The target was a bacterial protein of the PqqD family, possibly represented here by a single domain. Its site lay along one face of a helix and the neighbouring C-terminal segment, and the binder was a 113-residue nanobody. All structures and binding outcomes described here were computed, and none was measured in an assay.

Target sequence: MNNQRSVMLGRRGFVLTVAGTFCGVLFSGGRSLYAEIPKIRGIVRDLERDLIEKSRPMRDPSFLCRTAGDKTGLFRKTAGGEQPICRMNRMGRFIWETCNGKNTPREISRLIEQKCAVSHAKAYEDSLPFLVELKNAGAIRI

Starting nanobody: DVQLVESGGGLVQPGGSLRLSCAASESIFSNATMAWYRQGPGEQRELVAVIVSSGNSAYADSVKGRFTISRDNAKNMVYLLMSNLRPEDTAVYYCNRYYSTPWGQGTQVTVSS

This is the structural model for those sequences.
């Protein structure tokens, strides 16, 4: 895996790192008028992680991935065009493409290990938060 | 395009119950963590309850034990059963995907003698 890093900024600006991959929010808008409860955020994250671990994630057909040079973006198709969701590096794109309904996160992580100089454990630990963010955005189904 | 519709609010006495409903489009609802929020007069909107696609839920401490969130995935519906209501539960209640915008109109809940 390349050593490039990026920061995923969700609606509340939190950060995600995936084995030298970050999914930055290209056109994020804040959720500016609501309060988050940190305890519930942690519980939701843990529940979502548990659900995803046991699933075979599948890309939602309303989302598409576009690459220009070494930059990759995820977009949601709408009636008015394409809404930018986030940026991904090469690793994020690989994870996205292996979300084909046939691979568990552990199997995706072994494919990453085969492709990159990274351990299976590290690939798994880094991939799960990214998959959670994709699910929260509606980009994958489980 | 209105993709979320909250309903079921109203005026209720302290100790009473209400059931709120949220109809969501498939694009919003499918496979999503859904949440109820509320905003009282002059306050920030706050999270009340969440429910993940499998049906597991979590609650703000202020409503735990009194409110129950549920979902019907076949109908793209989310519900909030509110019991033992208190005046401080008075607010506009909103349904949405967890951490998502934009917001619907909400449904007013008023708890008063």
């Amino acid at each position: 895996m390349n050593n490039q890093r990026s920061v995923m900024l969700g609606r509340r600006g939190f950060v995600l790192t995936v084995a030298g991959t970050f999914c930055g929010v290209l056109f994020s808008g804040g959720r500016s008028l609501y309060a988050e409860i940190p305890k519930i955020r942690g519980i939701v994250r843990d529940l979502e992680r548990d659900l995803i671990e046991k699933s075979r994630p599948m890309r939602d057909p309303s989302f598409l991935c576009r690459t220009a040079g070494d930059k990759t973006g995820l977009f949601r198709k709408t009636a008015g065009g394409e809404q930018p969701i986030c940026r991904m590096n090469r690793m994020g794109r690989f994870i996205w493409e292996t979300c084909n309904g046939k691979n568990t996160p552990r199997e995706i992580s072994r494919l990453i290990e085969q492709k990159c100089a990274v351990s299976h454990a590290k690939a798994y630990e880094d991939s799960l938060p990214f998959l959670v963010e994709l699910k929260n955005a509606g980009a994958i189904r489980i | 395009d209105v993709q979320l519709v909250e309903s079921g609010g109203g005026l209720v006495q302290p100790g009473g119950s209400l059931r709120l409903s949220c109809a969501a489009s498939e694009s919003i609802f499918s496979n999503a963590t859904m949440a109820w929020y509320r905003q009282g007069p002059g306050e920030q909107r706050e999270l009340v309850a969440v429910i993940v696609s499998s049906g597991n839920s979590a609650y703000a401490d202020s409503v735990k034990g009194r409110f129950t969130i549920s979902r019907d995935n076949a109908k793209n519906m989310v519900y909030l059963l509110m019991s033992n209501l208190r005046p401080e539960d008075t607010a506009v209640y909103y349904c949405n995907r967890y951490y998502s915008t934009p917001w619907g109109q909400g449904t007013q809940v008023t708890v008063s003698s």

Residues are numbered sequentially along each chain, rather than by an antibody scheme. Every replacement was made in the nanobody, on the best design so far, and was judged against that design.

## Step 1: positions 56 and 99

The pair p.Asn56Asp + p.Tyr99Gly was predicted to be neutral, and the starting design was kept. In CDR2, Asp56 lay against the target's Leu47 as asparagine had. In CDR3, glycine gave up the tyrosine's contacts with the target's Arg31 and Glu36 and only grazed its Tyr34, suggesting that the aromatic ring contributed little.

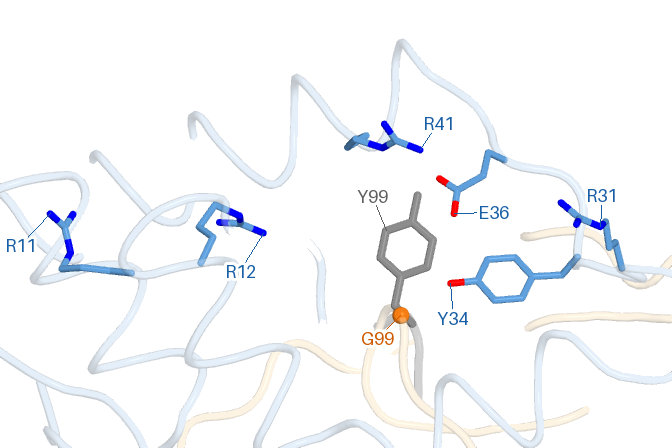
The site of p.Tyr99Gly, with the old side chain in gray, the new residue in orange, and target residues including Arg31, Tyr34 and Glu36 in blue. Only one of the repeated predictions is pictured each time, with dashes for its possible hydrogen bonds; some don't hold up in repeat predictions, and the text doesn't count them.

## Step 2: positions 56 and 98

Combining p.Asn56Trp + p.Tyr98Asp was predicted to impair binding severely, and both were discarded. The variant could not be placed reliably, so its contacts were unknown. Tyr98 in CDR3 had covered the target's Val44, a nonpolar surface poorly suited to a carboxylate, although the bulky tryptophan could also have been responsible.

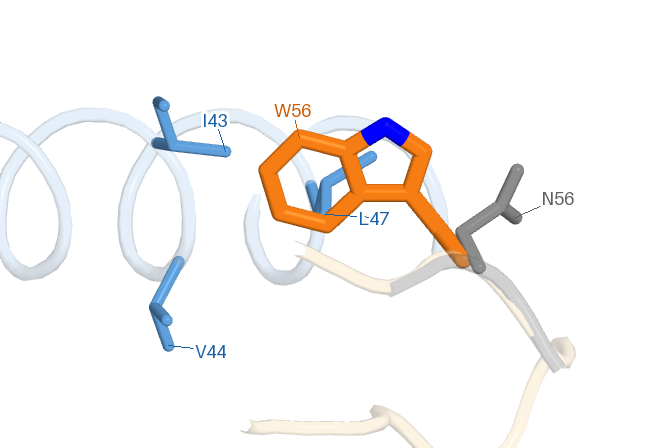
The p.Asn56Trp replacement laid onto the earlier pose, beside target Ile43, Val44 and Leu47.

## Step 3: position 31

On its own, p.Asn31Gly was predicted to be harmless but brought no gain, and it was not retained. This CDR1 position kept its backbone hydrogen bond to the target's Lys135, which needs no side chain. It lost a hydrogen bond to the backbone of target Ile140 and contact with Arg141, both apparently dispensable.

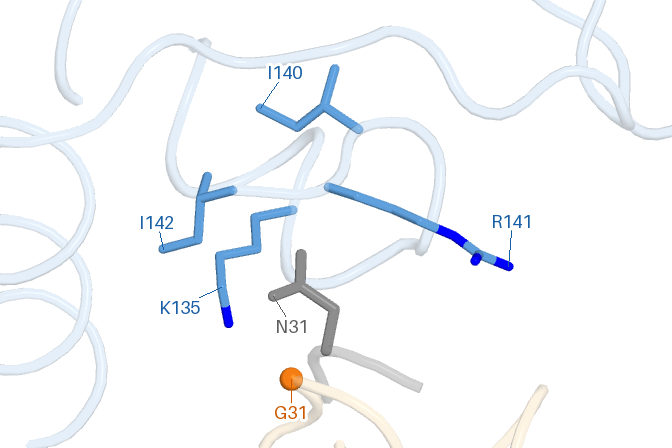
The p.Asn31Gly replacement near target Lys135, Ile140, Arg141 and Ile142.

## Step 4: positions 50 and 97

The replacements p.Val50Lys + p.Arg97Ile were predicted to be strongly deleterious and were dropped. No dependable pose emerged. Val50 in CDR2 had rested on the target's Ile40 and Val44, where a lysine might have buried its charge. Isoleucine also could not reproduce the hydrogen bond from CDR3 Arg97 to the backbone of target Asn136.

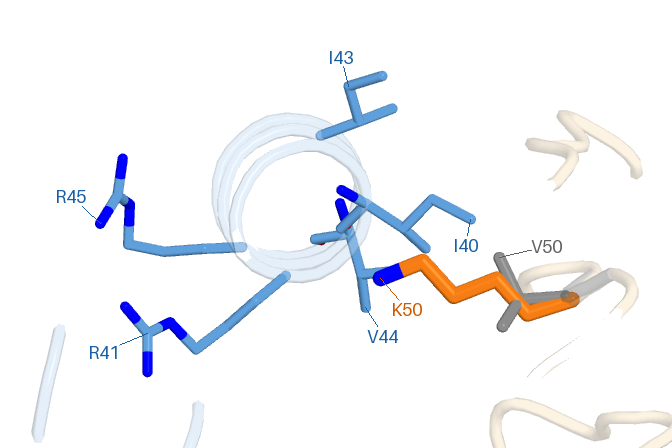
The p.Val50Lys replacement laid onto the earlier pose, near target Ile40, Arg41 and Val44.

## Step 5: positions 50 and 54

Together, p.Val50Trp + p.Ser54Phe were predicted to be very harmful, leaving the starting design in place. The binding geometry was uncertain. Both introduced large rings into CDR2 where small residues had met the target helix, Val50 at Ile40 and Val44, and Ser54 at Leu51. Crowding at either position was plausible.

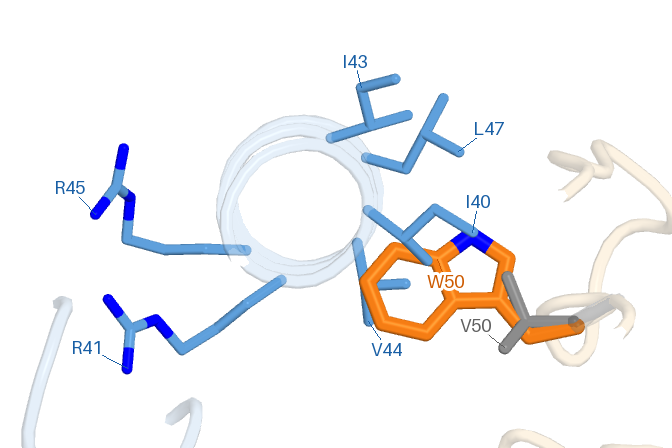
The p.Val50Trp replacement laid onto the earlier pose, near target Ile40, Ile43, Val44 and Leu47.

## Step 6: positions 31, 56 and 100

The set p.Asn31Gly + p.Asn56Ile + p.Ser100Ala was predicted to leave binding about the same and was not adopted. Gly31 again held only its backbone bond to target Lys135, and Ile56 maintained contact with target Leu47. Position 100 in CDR3 stayed clear of the target. The binder gained contacts with target Ile37 and Ile40 but lost some with Glu48 and Leu51, perhaps an even exchange.

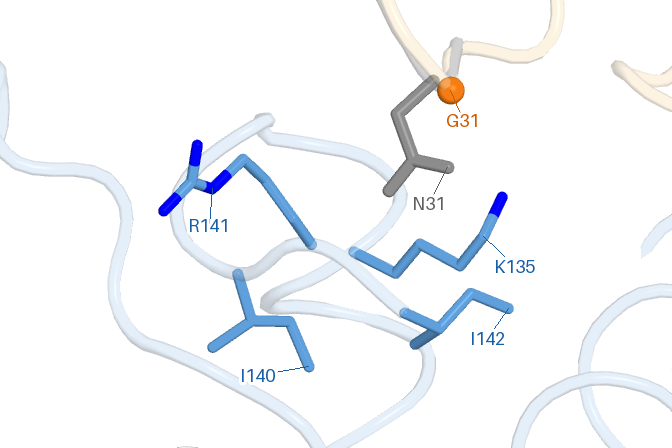
The p.Asn31Gly replacement beside target Lys135 and Ile140 to Ile142.

## Step 7: position 98

Tested alone, p.Tyr98Asp was predicted to impair binding and was rejected. The pose was again unresolved, but the loss could now be assigned to this replacement, probably because it took the aromatic cover off target Val44. The larger loss in step 2 suggested that Trp56 had added a penalty of its own.

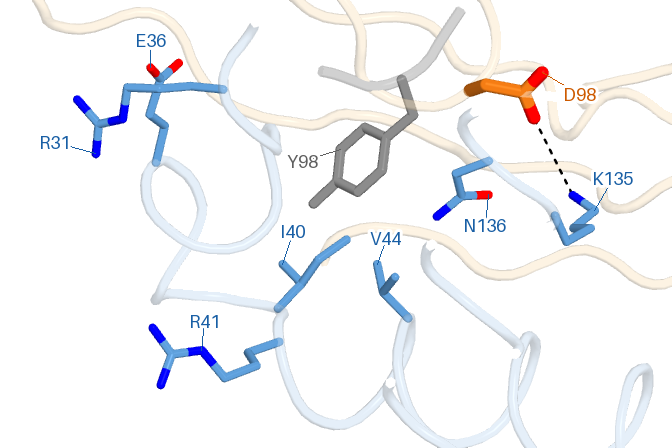
The p.Tyr98Asp replacement, with target residues including Ile40, Arg41 and Val44.

## Step 8: positions 33 and 53

The combination p.Thr33Pro + p.Ser53Tyr was predicted to be deleterious and was set aside. It yielded no trustworthy pose. Proline lacked the hydroxyl with which CDR1 Thr33 could hydrogen-bond to target Glu48. In CDR2, Ser53 had only brushed target Leu51 and Lys135, and a tyrosine may not have fitted there.

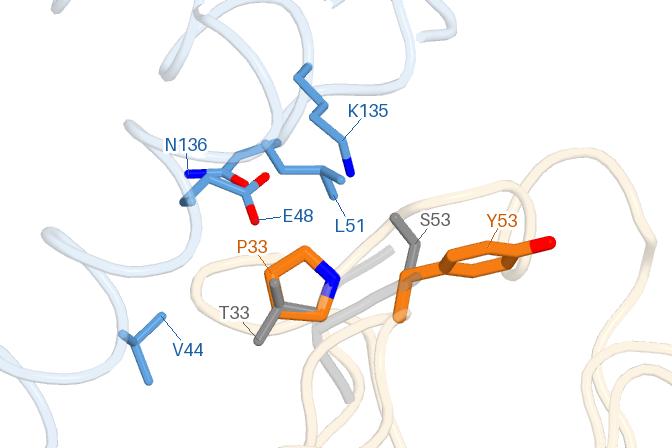
The p.Thr33Pro + p.Ser53Tyr replacements near target Glu48, Leu51 and Lys135.

## Step 9: positions 33, 52 and 97

With p.Thr33Ile + p.Val52Thr + p.Arg97Gln, the change was predicted to be highly deleterious, and none was kept. The variant's placement remained undetermined. Isoleucine removed the polar partner of target Glu48, while threonine brought a hydroxyl to the CDR2 position touching target Leu47, Glu48 and Leu51. Glutamine shortened the residue that had reached target Asn136. These effects could not be separated.

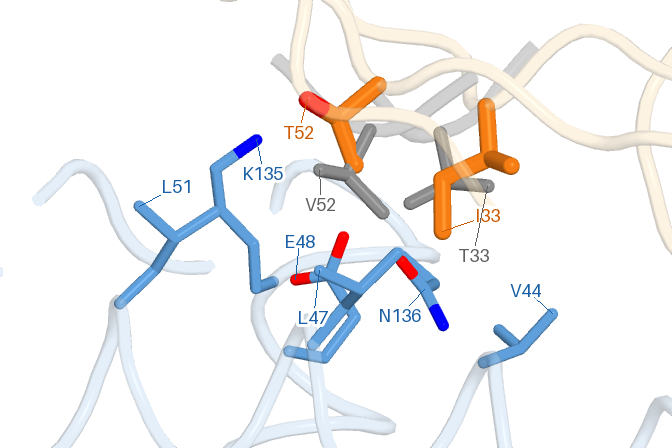
The p.Thr33Ile + p.Val52Thr replacements near target Leu47, Glu48, Leu51 and Asn136.

## Step 10: positions 31, 52 and 59

The set p.Asn31Gln + p.Val52Leu + p.Tyr59Phe was predicted to improve binding greatly and became the best design so far. Gln31 retained the backbone bond to target Lys135, lay against Lys135 and Arg141, and hydrogen-bonded to the backbone of Ile142 instead of Ile140. Leu52 met the same target residues as valine, possibly filling the space better. Phe59 in CDR2, like tyrosine, only skimmed target Ile40.

Elsewhere in CDR1, Glu26 formed a salt bridge with target Arg76, Ile28 settled against that arginine, and Ala32 reached target Asn136. This broader CDR1 contact may have outweighed the losses, which included the salt bridge from framework Asp61 to target Lys39 and the hydrogen bond from Arg97.

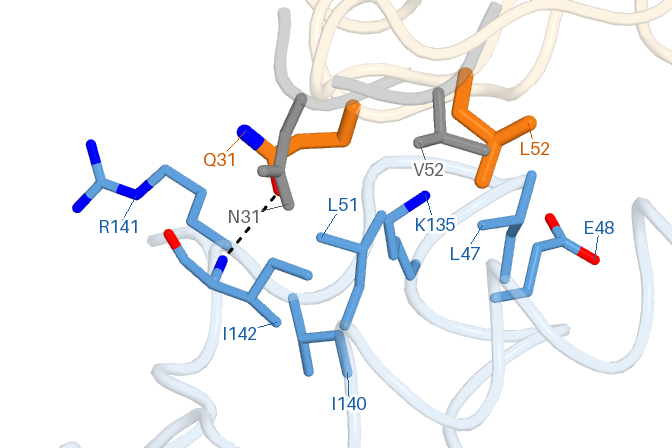
The p.Asn31Gln + p.Val52Leu replacements with target Leu47, Glu48, Leu51, Lys135 and Ile140 to Ile142.

## Step 11: positions 26, 32 and 54

Introducing p.Glu26Tyr + p.Ala32Thr + p.Ser54Thr was predicted to be harmful, so the step 10 design stood. Tyr26 lost the salt bridge to target Arg76, Thr32 no longer touched target Asn136, and Thr54 hardly reached target Leu51. New hydrogen bonds from Gln31 to the target backbone apparently did not compensate.

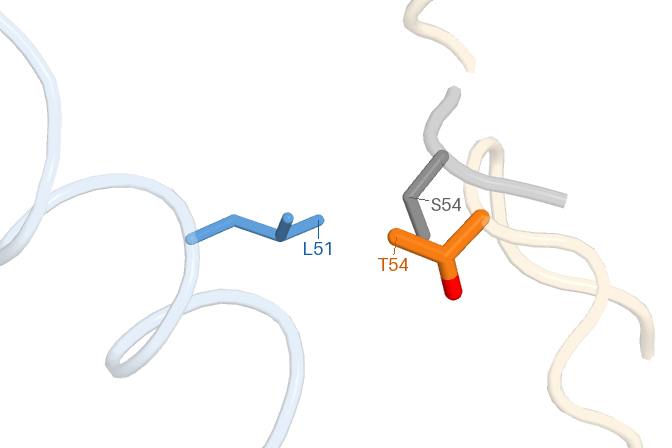
The p.Ser54Thr replacement beside target Leu51.

## Step 12: positions 54 and 56

The pair p.Ser54Asp + p.Asn56Arg was predicted to be beneficial and was carried forward. Asp54 stayed against target Leu51. Arg56 preserved the contact with target Leu47 and added a salt bridge to Asp50, a natural use of its long aliphatic stem and charged tip. The pose also shifted, and Thr33 gained hydrogen bonds to target Lys135 and Asn136, so the bridge was only one possible cause.

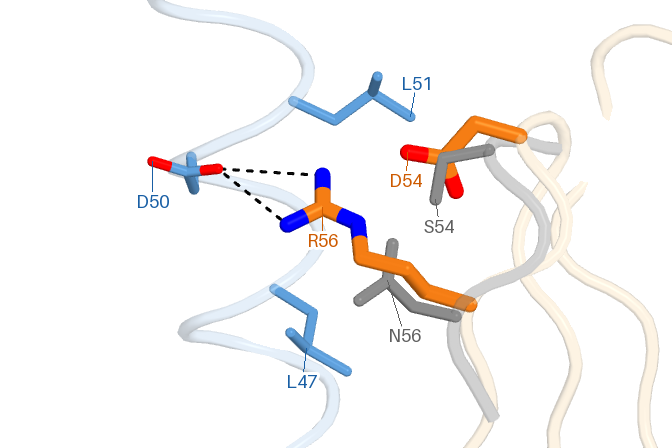
The p.Ser54Asp + p.Asn56Arg replacements with target Leu47, Asp50 and Leu51.

## Step 13: positions 31 and 52

The reversions p.Gln31Asn + p.Leu52Val were predicted to impair binding and were not kept. Asn31 bonded to the backbone of target Ile140 rather than Ile142, and Val52 touched target Leu47 but not Glu48. The binder's Ile28 and Ala32 also lost their contacts. This supported the longer pair as a source of the step 10 gain, without distinguishing between them.

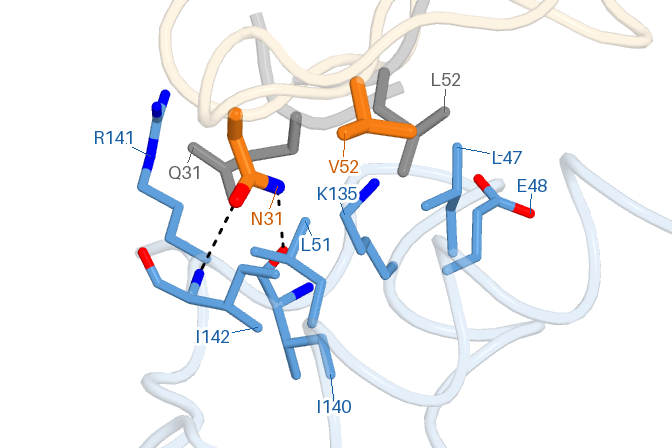
The p.Gln31Asn + p.Leu52Val replacements near target Leu47, Glu48, Lys135, Ile140 and Ile142.

## Step 14: position 26

The single replacement p.Glu26Gly was predicted to be deleterious, and glutamate was retained. The salt bridge to target Arg76 disappeared, along with contacts from Ile28 to target Arg76, Gln31 to target Lys135, and Ala32 to target Asn136. Glu26 thus seemed to help hold this stretch of CDR1 in place, although glycine's flexibility may also have mattered.

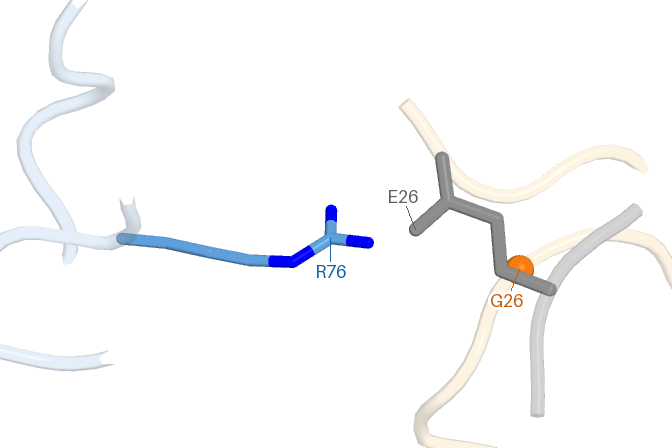
The p.Glu26Gly replacement beside target Arg76.

## Step 15: positions 26, 50 and 59

The trio p.Glu26Trp + p.Val50Leu + p.Phe59Tyr was predicted to impair binding sharply and was discarded. The pose moved, Trp26 made no lasting contact, and the same CDR1 contacts were lost as in step 14. Leu50 kept target Val44 but lost Ile40, while Tyr59 remained marginal. The greater damage hinted that even leucine fitted position 50 poorly, though tryptophan could have contributed.

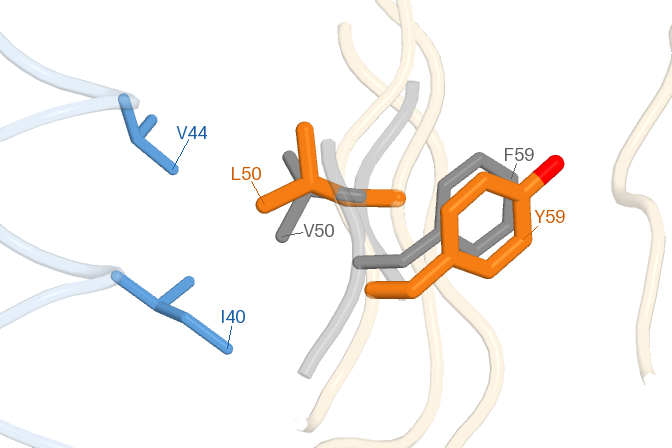
The p.Val50Leu + p.Phe59Tyr replacements near target Ile40 and Val44.

## Step 16: positions 26, 28 and 99

Together, p.Glu26Asp + p.Ile28Tyr + p.Tyr99Val were predicted to be neutral, and the step 12 design remained. The shorter Asp26 did not bridge to target Arg76. In a shifted pose, however, Tyr28 hydrogen-bonded to the backbone of target Lys135 and Ile140 and lay against Gly138 and Arg141, perhaps offering a substitute anchor. Tyr99 had by now come to contact target Glu48 and Asn136, and valine kept only the latter.

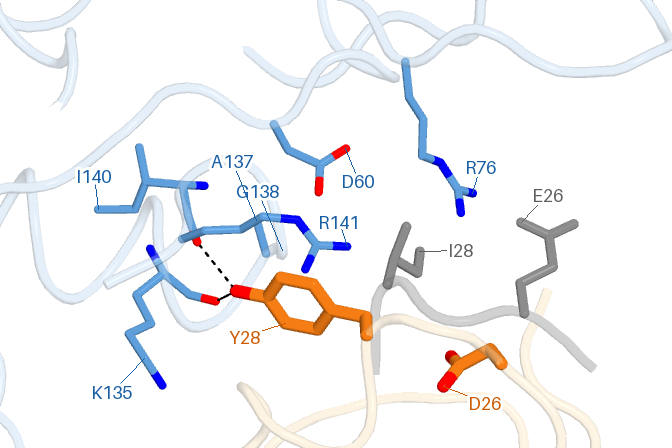
The p.Glu26Asp + p.Ile28Tyr replacements with target residues including Arg76, Lys135, Gly138, Ile140 and Arg141.

## Step 17: position 99

By itself, p.Tyr99Asp was predicted to be helpful, giving a new best design so far. Aspartate exchanged the tyrosine's hydrogen bond to target Glu48 and contact with Asn136 for a salt bridge to Arg41, and Leu52 regained target Leu51. Charge pairing probably explained the gain. The same substitution had been unfavorable at neighbouring position 98, which faced a nonpolar valine.

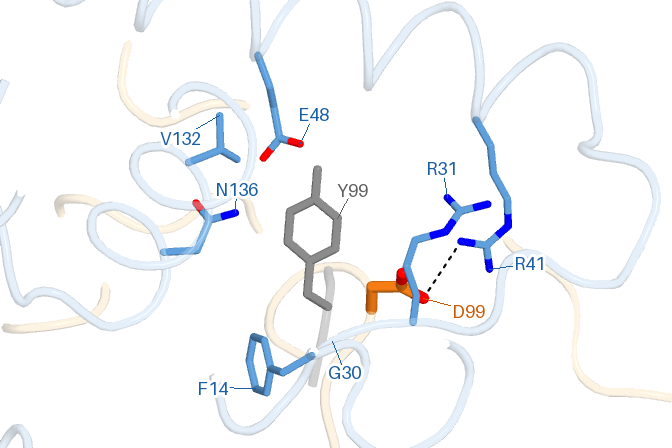
The p.Tyr99Asp replacement with target residues including Arg41, Glu48 and Asn136.

## Step 18: position 59

The reversion p.Phe59Tyr was predicted to be harmless, with no advantage, and phenylalanine stayed. Either ring made only glancing contact with target Ile40. The hydroxyl therefore seemed unimportant, and position 59 was unlikely to explain the outcomes of steps 10 and 15.

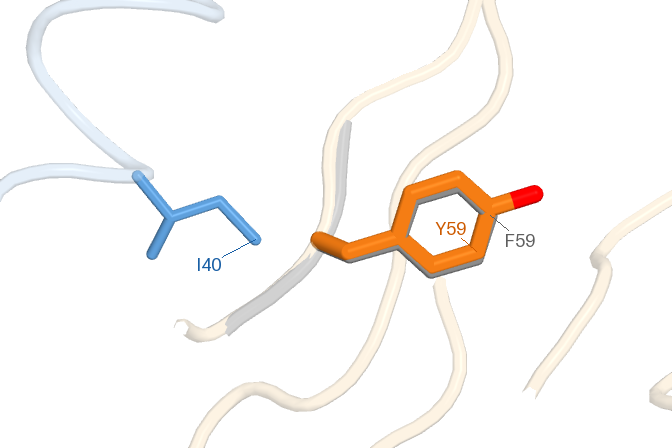
The p.Phe59Tyr replacement beside target Ile40, with the earlier binder laid onto the new pose.

## The resulting design

The best design overall came from step 17 and carried p.Asn31Gln + p.Val52Leu + p.Ser54Asp + p.Asn56Arg + p.Tyr59Phe + p.Tyr99Asp. It was predicted to bind far better than the starting nanobody, and its interface was modelled with confidence.

Final nanobody: DVQLVESGGGLVQPGGSLRLSCAASESIFSQATMAWYRQGPGEQRELVAVILSDGRSAFADSVKGRFTISRDNAKNMVYLLMSNLRPEDTAVYYCNRYDSTPWGQGTQVTVSS

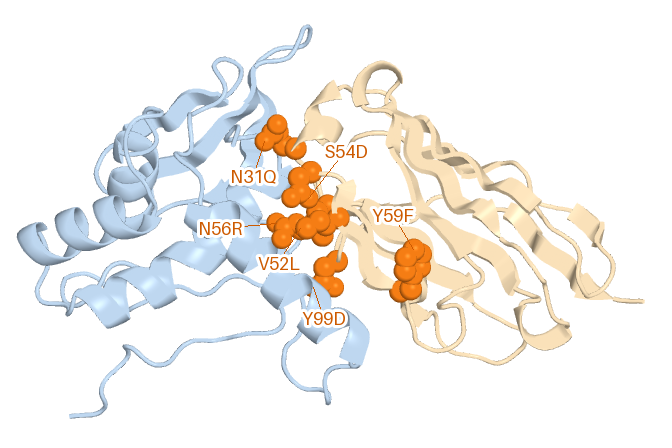
The whole final complex, with the target in pale blue, the binder in pale orange, and side chains that differ from the start as orange spheres.

## What the predictions favored

The predictions favored nonpolar cover for the target helix. The binder's Val50 and Tyr98 covered target Val44, its Leu52 met target Leu47 and Leu51, and its framework Leu47 and CDR2 Ala58 rested on target Ile40. Around this core they favored complementary charges: binder Glu26 for target Arg76, Arg56 for Asp50, and Asp99 for Arg41. The bridge from binder Asp61 to target Lys39 was also present in the final model.

In CDR1, the preferred arrangement had a small polar Thr33 bonding to target Glu48 and Lys135, and Gln31 reaching the target's C-terminal backbone. Gln31 and Leu52 were supported as a pair, as were Asp54 and Arg56. Position 59 accepted either phenylalanine or tyrosine.

The clearest changes to avoid were aspartate at binder position 98 and loss of Glu26 without another anchor for CDR1. Larger or charged residues at position 50, tryptophan at 56, and loss of the Thr33 hydroxyl also appeared only in designs predicted to bind worse, although each was always accompanied by other replacements.